# A nanobody on the helices of a Cellvibrio sensor kinase

The starting design was a nanobody that laid its framework face and its three binding loops, the CDRs, against a helical surface of a sensor protein/histidine kinase from Cellvibrio. All structures and outcomes here were computed, so every verdict on binding was a prediction from a modeled interface, not a measurement.

Target sequence: MDGEKNRFVHDLRNPLNTISVNAELGKLTLERTGDIRKAISIFETILLECRQCSQLLETLKDTRFVRDESHSESQE

Starting nanobody: QLQLVESGGGLVQAGGSLRLSCTASGSTDYGGWFRQGPGKEREFVAVIIDDGGDTYYVDSVKGRFTISRDNAKNTLYLQMNSLKSEDTAVYYCAAWVFDGGLKLYWGKGTRVTVSS

Folding the sequences together gives this model.
Amino acid sequence: MDGEKNRFVHDLRNPLNTISVNAELGKLTLERTGDIRKAISIFETILLECRQCSQLLETLKDTRFVRDESHSESQE
Amino acid sequence: QLQLVESGGGLVQAGGSLRLSCTASGSTDYGGWFRQGPGKEREFVAVIIDDGGDTYYVDSVKGRFTISRDNAKNTLYLQMNSLKSEDTAVYYCAAWVFDGGLKLYWGKGTRVTVSS
Repeated sequence: MDGEKNRFVHDLRNPLNTISVNAELGKLTLERTGDIRKAISIFETILLECRQCSQLLETLKDTRFVRDESHSESQE
Repeated sequence: QLQLVESGGGLVQAGGSLRLSCTASGSTDYGGWFRQGPGKEREFVAVIIDDGGDTYYVDSVKGRFTISRDNAKNTLYLQMNSLKSEDTAVYYCAAWVFDGGLKLYWGKGTRVTVSS
């Protein structure tokens, strides 16, 4: 079992769960209270969590980008 | 530095009831409960978004669970009735505080075990 892959999946699920809950709360805040400032704060938090997901995916991309070091050359 | 302390968890037979409490060290805007069952991801249970009792629940607990709060005591409650074995989980209190932006706080959790 790939322990690094499992930890990566769990790390990604954390911000996804937060995005999902806050998306529902943003909708409910607008529908029930009309409090635009609170709704904006919720959406800003969603955007931060989306950036965290993007950063995590870039880490996976970098980890999986393996070069054959026996052929490496410095280039300009 | 808002602190949340849950209490009221325990062992209960299926069909039984428990009331969870969560005391905050200060004022909160929204309150909520989440849970994490054995081998599962943390899932949303209920939220209360104002003093007038605007509440929202995950479908699996509707009609069985009631979220409420007492702002004078900074305390959030979850009344859990008609408990089922699938309700077995660690229950986490959550609080949303809007102060120039959104801050989300979590408690340490309280364990609920529903025996058949």

Numbering ran sequentially along each chain, without an antibody scheme. At the center, the binder's Phe34, Phe44 and Trp96 covered target Val21, while its Tyr30, Val47 and Trp96 met target Leu25. On one side, binder Ile49 and Tyr56 leaned on target Leu28, and binder Asp54 formed a salt bridge with target Arg32. On the other, Phe98 and Leu102 of CDR3 rested around target Ile42.

## 1. I49L/L104E

Binder Ile49, in CDR2, touched target Leu28 and Arg32, while Leu104 in CDR3 had no steady partner. Together, the changes were expected to make little difference, and the starting design remained the parent, the best design so far.

Leu49 kept only target Arg32, and Glu104 hydrogen-bonded to target Asn22. Binder Trp106 reached target Val21, but binder Val47 left target Leu25. Gains and losses may have canceled.

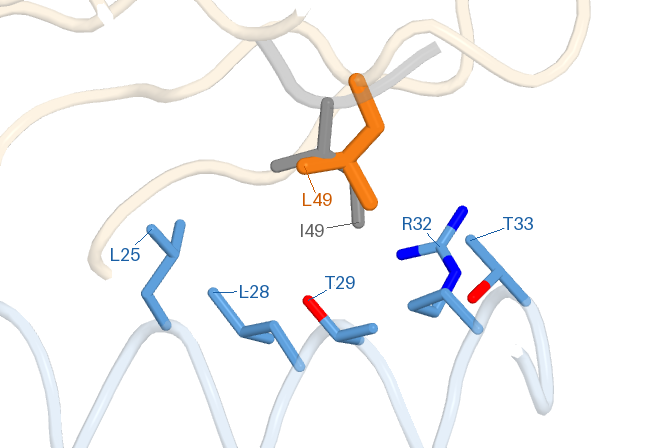
I49L, with the old side chain in gray, the new one in orange, and target residues including Leu28 and Arg32 in blue. Here and below, any dashes link polar atoms that lie close in one sampled model; only those that persist from model to model count as bonds in the text.

## 2. D54R

Asp54 in the binder's CDR2 lay against target Arg32 and paired with its charge. Arginine here was expected to hurt, and the parent stayed.

The variant could not be placed reliably on the target. Most likely, replacing an attraction with neighboring positive charges destabilized this edge.

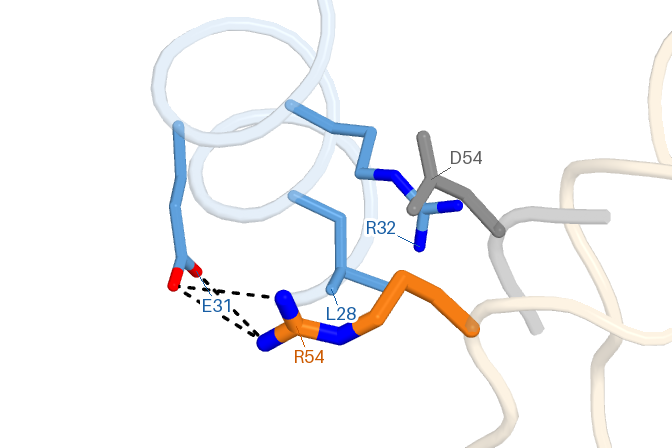
D54R beside target Leu28, Glu31 and Arg32.

## 3. V47W

Binder Val47, on the strand entering CDR2, touched target Leu25. The change to tryptophan was expected to help, and this design became the parent.

Trp47 lay against target Leu28 and Arg32. Its neighbors adjusted: binder Phe44 gained target Leu28 and binder Leu104 gained target Val21, although binder Tyr30 lost a hydrogen bond to target Thr29. The broad indole ring probably covered the leucine and the arginine's long side chain as valine could not.

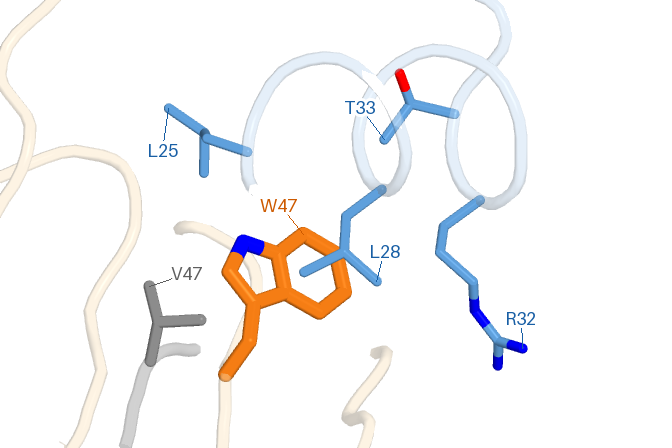
V47W among target Leu25, Leu28, Arg32 and Thr33.

## 4. V97I/L102V

Within CDR3, Val97 had no lasting target contact, while Leu102 now touched target Leu25, Ile42 and Thr45. The pair was expected to help, so both changes were carried forward.

Ile97 still had no steady partner. Val102 kept target Ile42 and Thr45 and added a backbone hydrogen bond to the latter, while binder Trp47 reached target Thr33. A shorter side chain may have let the loop settle closer, but neither change was tested alone.

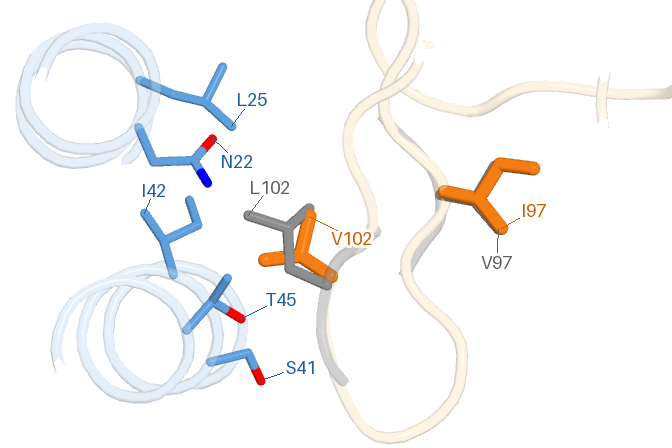
V97I/L102V with target Leu25, Ile42 and Thr45.

## 5. Y30S

Tyr30, in the binder's CDR1, rested on target Leu25. Shrinking it to serine was expected to hurt badly, and tyrosine was retained.

No dependable bound arrangement emerged. Serine was presumably too small and polar to replace the ring's cover over that leucine.

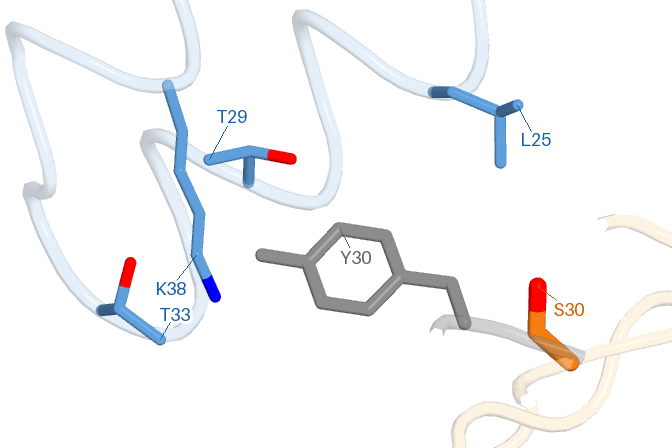
Y30S near target Leu25, Thr29, Thr33 and Lys38.

## 6. F98Y/G100T

In CDR3, Phe98 pressed against target Lys38 and Ile42, and Gly100 grazed target Ser41. This combination was expected to hurt severely and was dropped.

Its position on the target was uncertain. The added hydroxyl might have been awkward to bury, or threonine might have restricted a turn that needed glycine's flexibility; the design could not distinguish these possibilities.

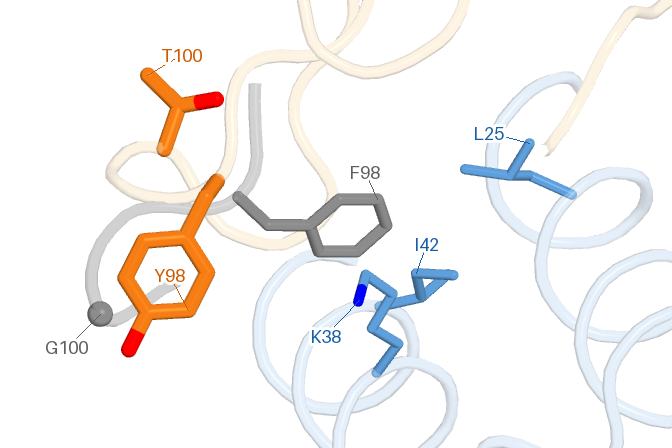
F98Y/G100T laid onto the parent's pose, with target Leu25, Lys38 and Ile42.

## 7. Y56D

Binder Tyr56, on the strand leaving CDR2, lay across target Leu28 and Arg32. Aspartate in its place was expected to hurt, leaving the parent unchanged.

Asp56 still touched target Leu28 and even made a salt bridge with target Arg32. Apparently that charge pair, which competes with water, did not repay the loss of a broad aromatic surface.

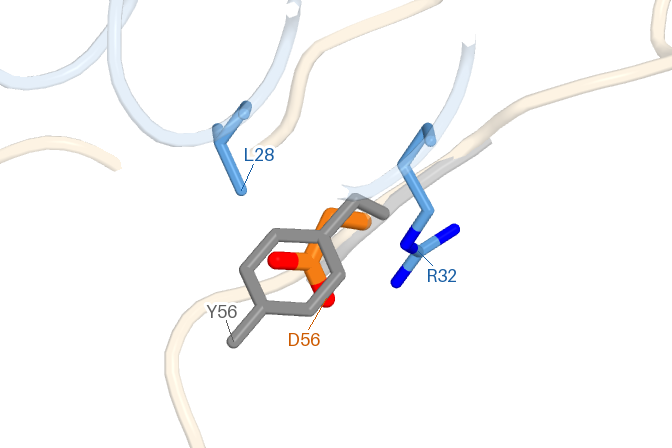
Y56D next to target Leu28 and Arg32.

## 8. Y30R/T55Y

Binder Tyr30 covered target Leu25, and Thr55 in CDR2 made a backbone hydrogen bond with target Arg32. Changing both was expected to hurt greatly, and neither change was kept.

The model gave no trustworthy placement. Arginine would have brought positive charge near target Leu25 and Lys38, a plausible mismatch, though the bulk of Tyr55 could also have contributed.

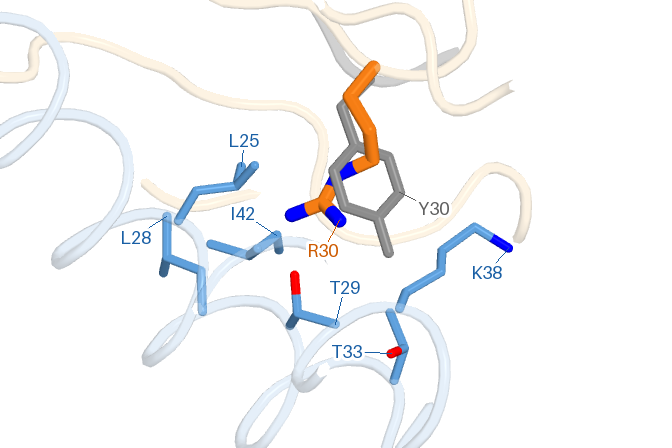
Y30R overlaid on the parent's pose, near target Leu25, Thr29 and Lys38.

## 9. V102N

Val102 in CDR3 nestled against target Ile42 and Thr45, with its backbone hydrogen bond to the threonine. Asparagine was expected to hurt a great deal, so valine stayed.

The new contacts could not be read with confidence. Leucine and valine had both fitted here, suggesting that a polar amide was a poor partner for this largely nonpolar patch.

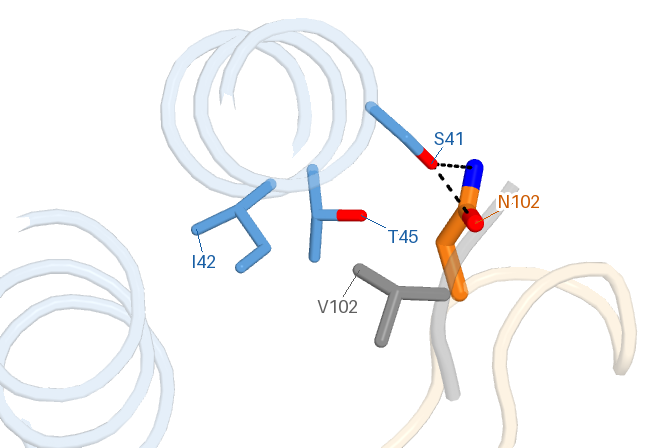
V102N facing target Ser41, Ile42 and Thr45.

## 10. D54T/G101M

Binder Asp54 held the salt bridge to target Arg32, while Gly101 in CDR3 only brushed target Ser41. These changes were expected neither to help nor to hurt appreciably, and the parent was retained.

Thr54 scarcely reached the arginine, but Met101 spread over target Glu44, Thr45 and Leu48, and binder Gly100 gained a backbone hydrogen bond to target Ser41. New packing may have offset the lost charge pair.

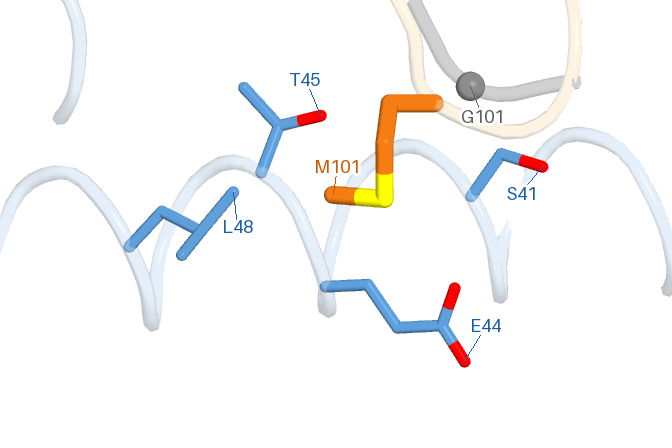
G101M alongside target Ser41, Glu44, Thr45 and Leu48.

## 11. T28I/Y56W

The binder's Thr28, in CDR1, had no steady contact, and its Tyr56 touched target Leu28 and Arg32. Together the replacements were expected to help, making this design the new parent.

Binder Ile28 found no stable partner either. Trp56 kept target Leu28 but not Arg32, and binder Phe44 gained target Glu24. The larger ring may have suited the leucine, although the contacts did not clearly explain the gain or show which change supplied it.

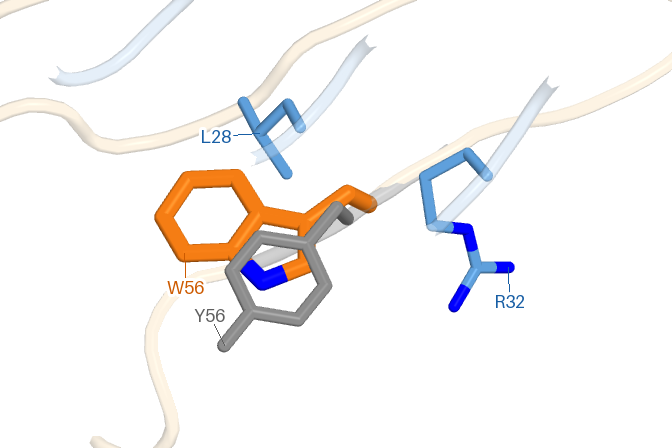
Y56W with target Leu28 and Arg32.

## 12. W47E/F98V

Binder Trp47 spanned target Leu28, Arg32 and Thr33, while binder Phe98 met target Lys38 and Ile42. Replacing both rings was expected to hurt heavily, and the design was set aside.

No reliable complex was predicted. Glutamate could in principle have paired with the arginine, but stripping aromatic cover from both sides of the site probably cost far more.

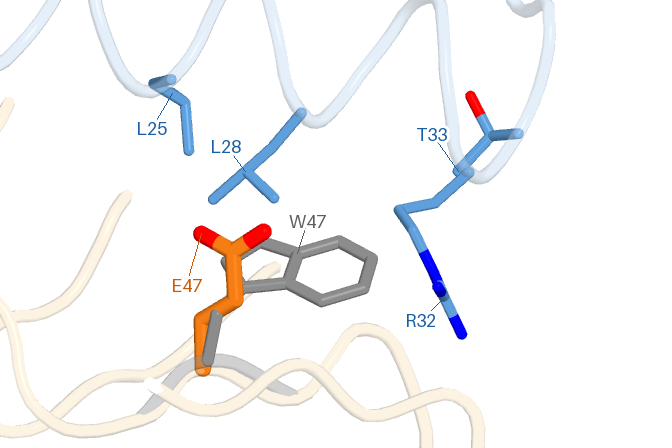
W47E superimposed on the parent's pose, with target Leu25, Leu28, Arg32 and Thr33.

## 13. Y30F/F98H

In this parent, binder Tyr30 touched target Leu25 and Lys38, and binder Phe98 shared that lysine while covering target Ile42. The pair was expected to hurt sharply and was not kept.

Although both positions remained aromatic, the binding geometry was unresolved. Tyrosine's hydroxyl may have mattered, or the smaller, more polar histidine may have suited the isoleucine poorly.

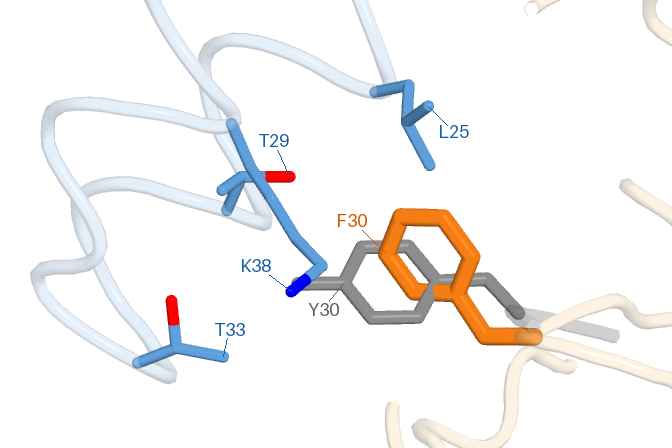
Y30F placed on the parent's pose, beside target Leu25, Thr29, Thr33 and Lys38.

## 14. W47R

Here binder Trp47, lying on target Leu28, Arg32 and Thr33, was changed alone. Arginine was expected to hurt, so tryptophan remained.

Arg47 touched target Leu25 and Leu28, but its charge sat close to target Arg32. Repulsion and the missing ring likely outweighed a new salt bridge between binder Asp50 and target Lys38.

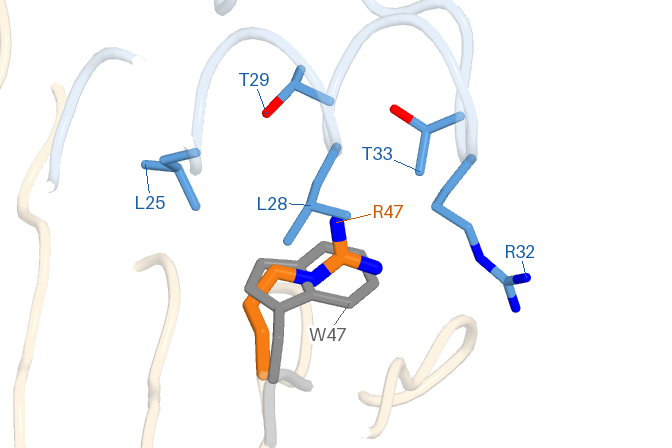
W47R amid target Leu25, Leu28, Arg32 and Thr33.

## 15. Y30S/F98D

The binder's Tyr30 and Phe98 both touched target Lys38, and covered target Leu25 and Ile42 respectively. Serine and aspartate in their places were expected to hurt severely, and the parent stood.

There was no convincing bound model to inspect. Y30S alone had already carried a large predicted penalty, so aspartate's share was unclear; any attraction to the lysine evidently did not rescue the design.

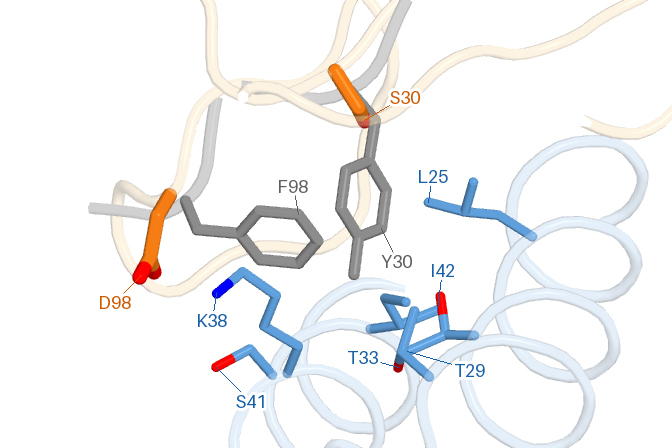
Y30S/F98D laid over the parent's pose, with target Leu25, Lys38 and Ile42.

## 16. D54S/F98I

Binder Asp54 paired with target Arg32, and binder Phe98 leaned on target Lys38 and Ile42. These changes were expected to hurt and were not carried forward.

Ser54 only skimmed the arginine, Ile98 kept the lysine but lost target Ile42, and binder Trp47 slipped off target Thr33. The missing salt bridge, the shorter reach at position 98, or both could have been responsible.

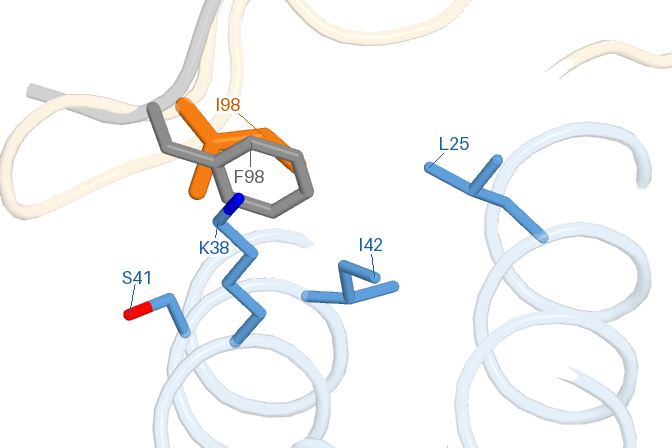
F98I near target Leu25, Lys38, Ser41 and Ile42.

## 17. W47V/W56Y

The binder's Trp47 and Trp56 shared target Leu28, with Trp47 also reaching target Arg32 and Thr33. Restoring the starting residues at both positions was expected to hurt greatly, and both tryptophans stayed.

Val47 made only glancing contact with target Leu25 and Leu28. Tyr56 touched target Leu28 and hydrogen-bonded to target Arg32, but binder Thr55 lost its backbone bond to that arginine. Reduced cover at position 47 was a likely cause, consistent with design 3, though position 56 may have added to it.

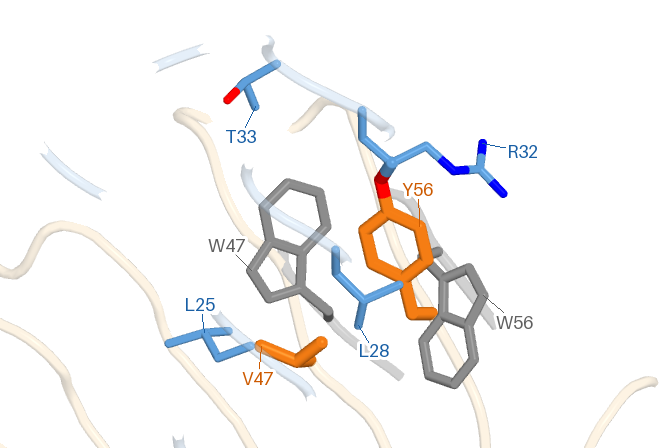
W47V/W56Y with target Leu25, Leu28, Arg32 and Thr33.

## 18. W96Y

Trp96, near the start of CDR3, covered target Val21 and Leu25 and hydrogen-bonded to target Asn22. Tyrosine was expected to hurt badly, and the parent was kept.

The variant had no well-defined placement. Tyrosine probably could not reproduce the indole's combination of broad packing and a suitably positioned hydrogen bond donor.

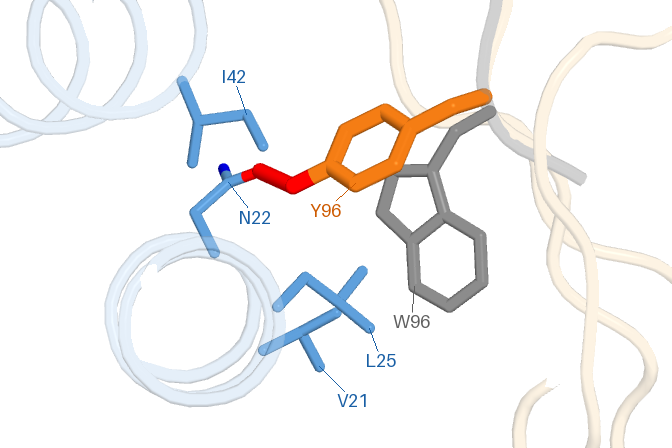
W96Y beside target Val21, Asn22, Leu25 and Ile42.

## The resulting nanobody and the target's preferences

The best overall was design 11, which carried T28I/V47W/Y56W/V97I/L102V. It was predicted to bind far better than the starting design, and its interface was modeled with confidence.

Final nanobody: QLQLVESGGGLVQAGGSLRLSCTASGSIDYGGWFRQGPGKEREFVAWIIDDGGDTWYVDSVKGRFTISRDNAKNTLYLQMNSLKSEDTAVYYCAAWIFDGGVKLYWGKGTRVTVSS

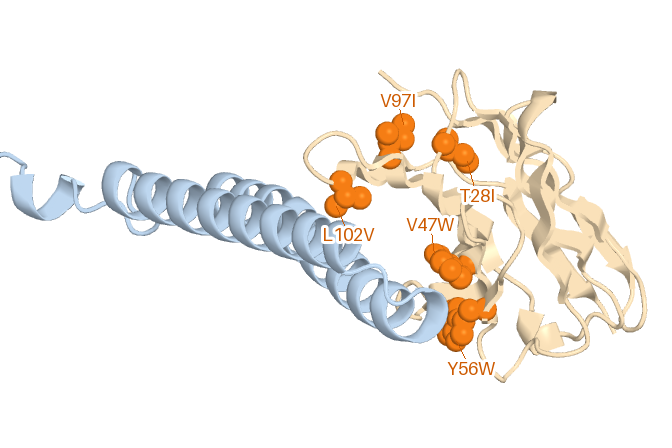
The whole final complex, with the target in pale blue, the binder in pale orange, and side chains that differ from the start as orange spheres.

The predictions favored broad aromatic cover over the target's hydrophobic stripe of Val21, Leu25 and Leu28. On the binder, that meant Trp96 at the center, Tyr30 over target Leu25, and Trp47 with an aromatic residue at position 56 around target Leu28. Binder Phe34, Phe44, Leu104 and Trp106 completed this surface.

Around target Ile42 and Thr45, the models favored a compact nonpolar residue such as valine at binder position 102. They also favored keeping binder Phe98, although it was only ever replaced alongside another change. At the rim, they preferred binder Asp54 opposite target Arg32.

The changes to avoid, by these predictions, were positive charge at binder positions 47 or 54, a polar amide at 102, and smaller side chains at 30 or 96. Trading an aromatic ring for a salt bridge was also disfavored: charge pairing appeared most useful when the hydrophobic cover stayed intact.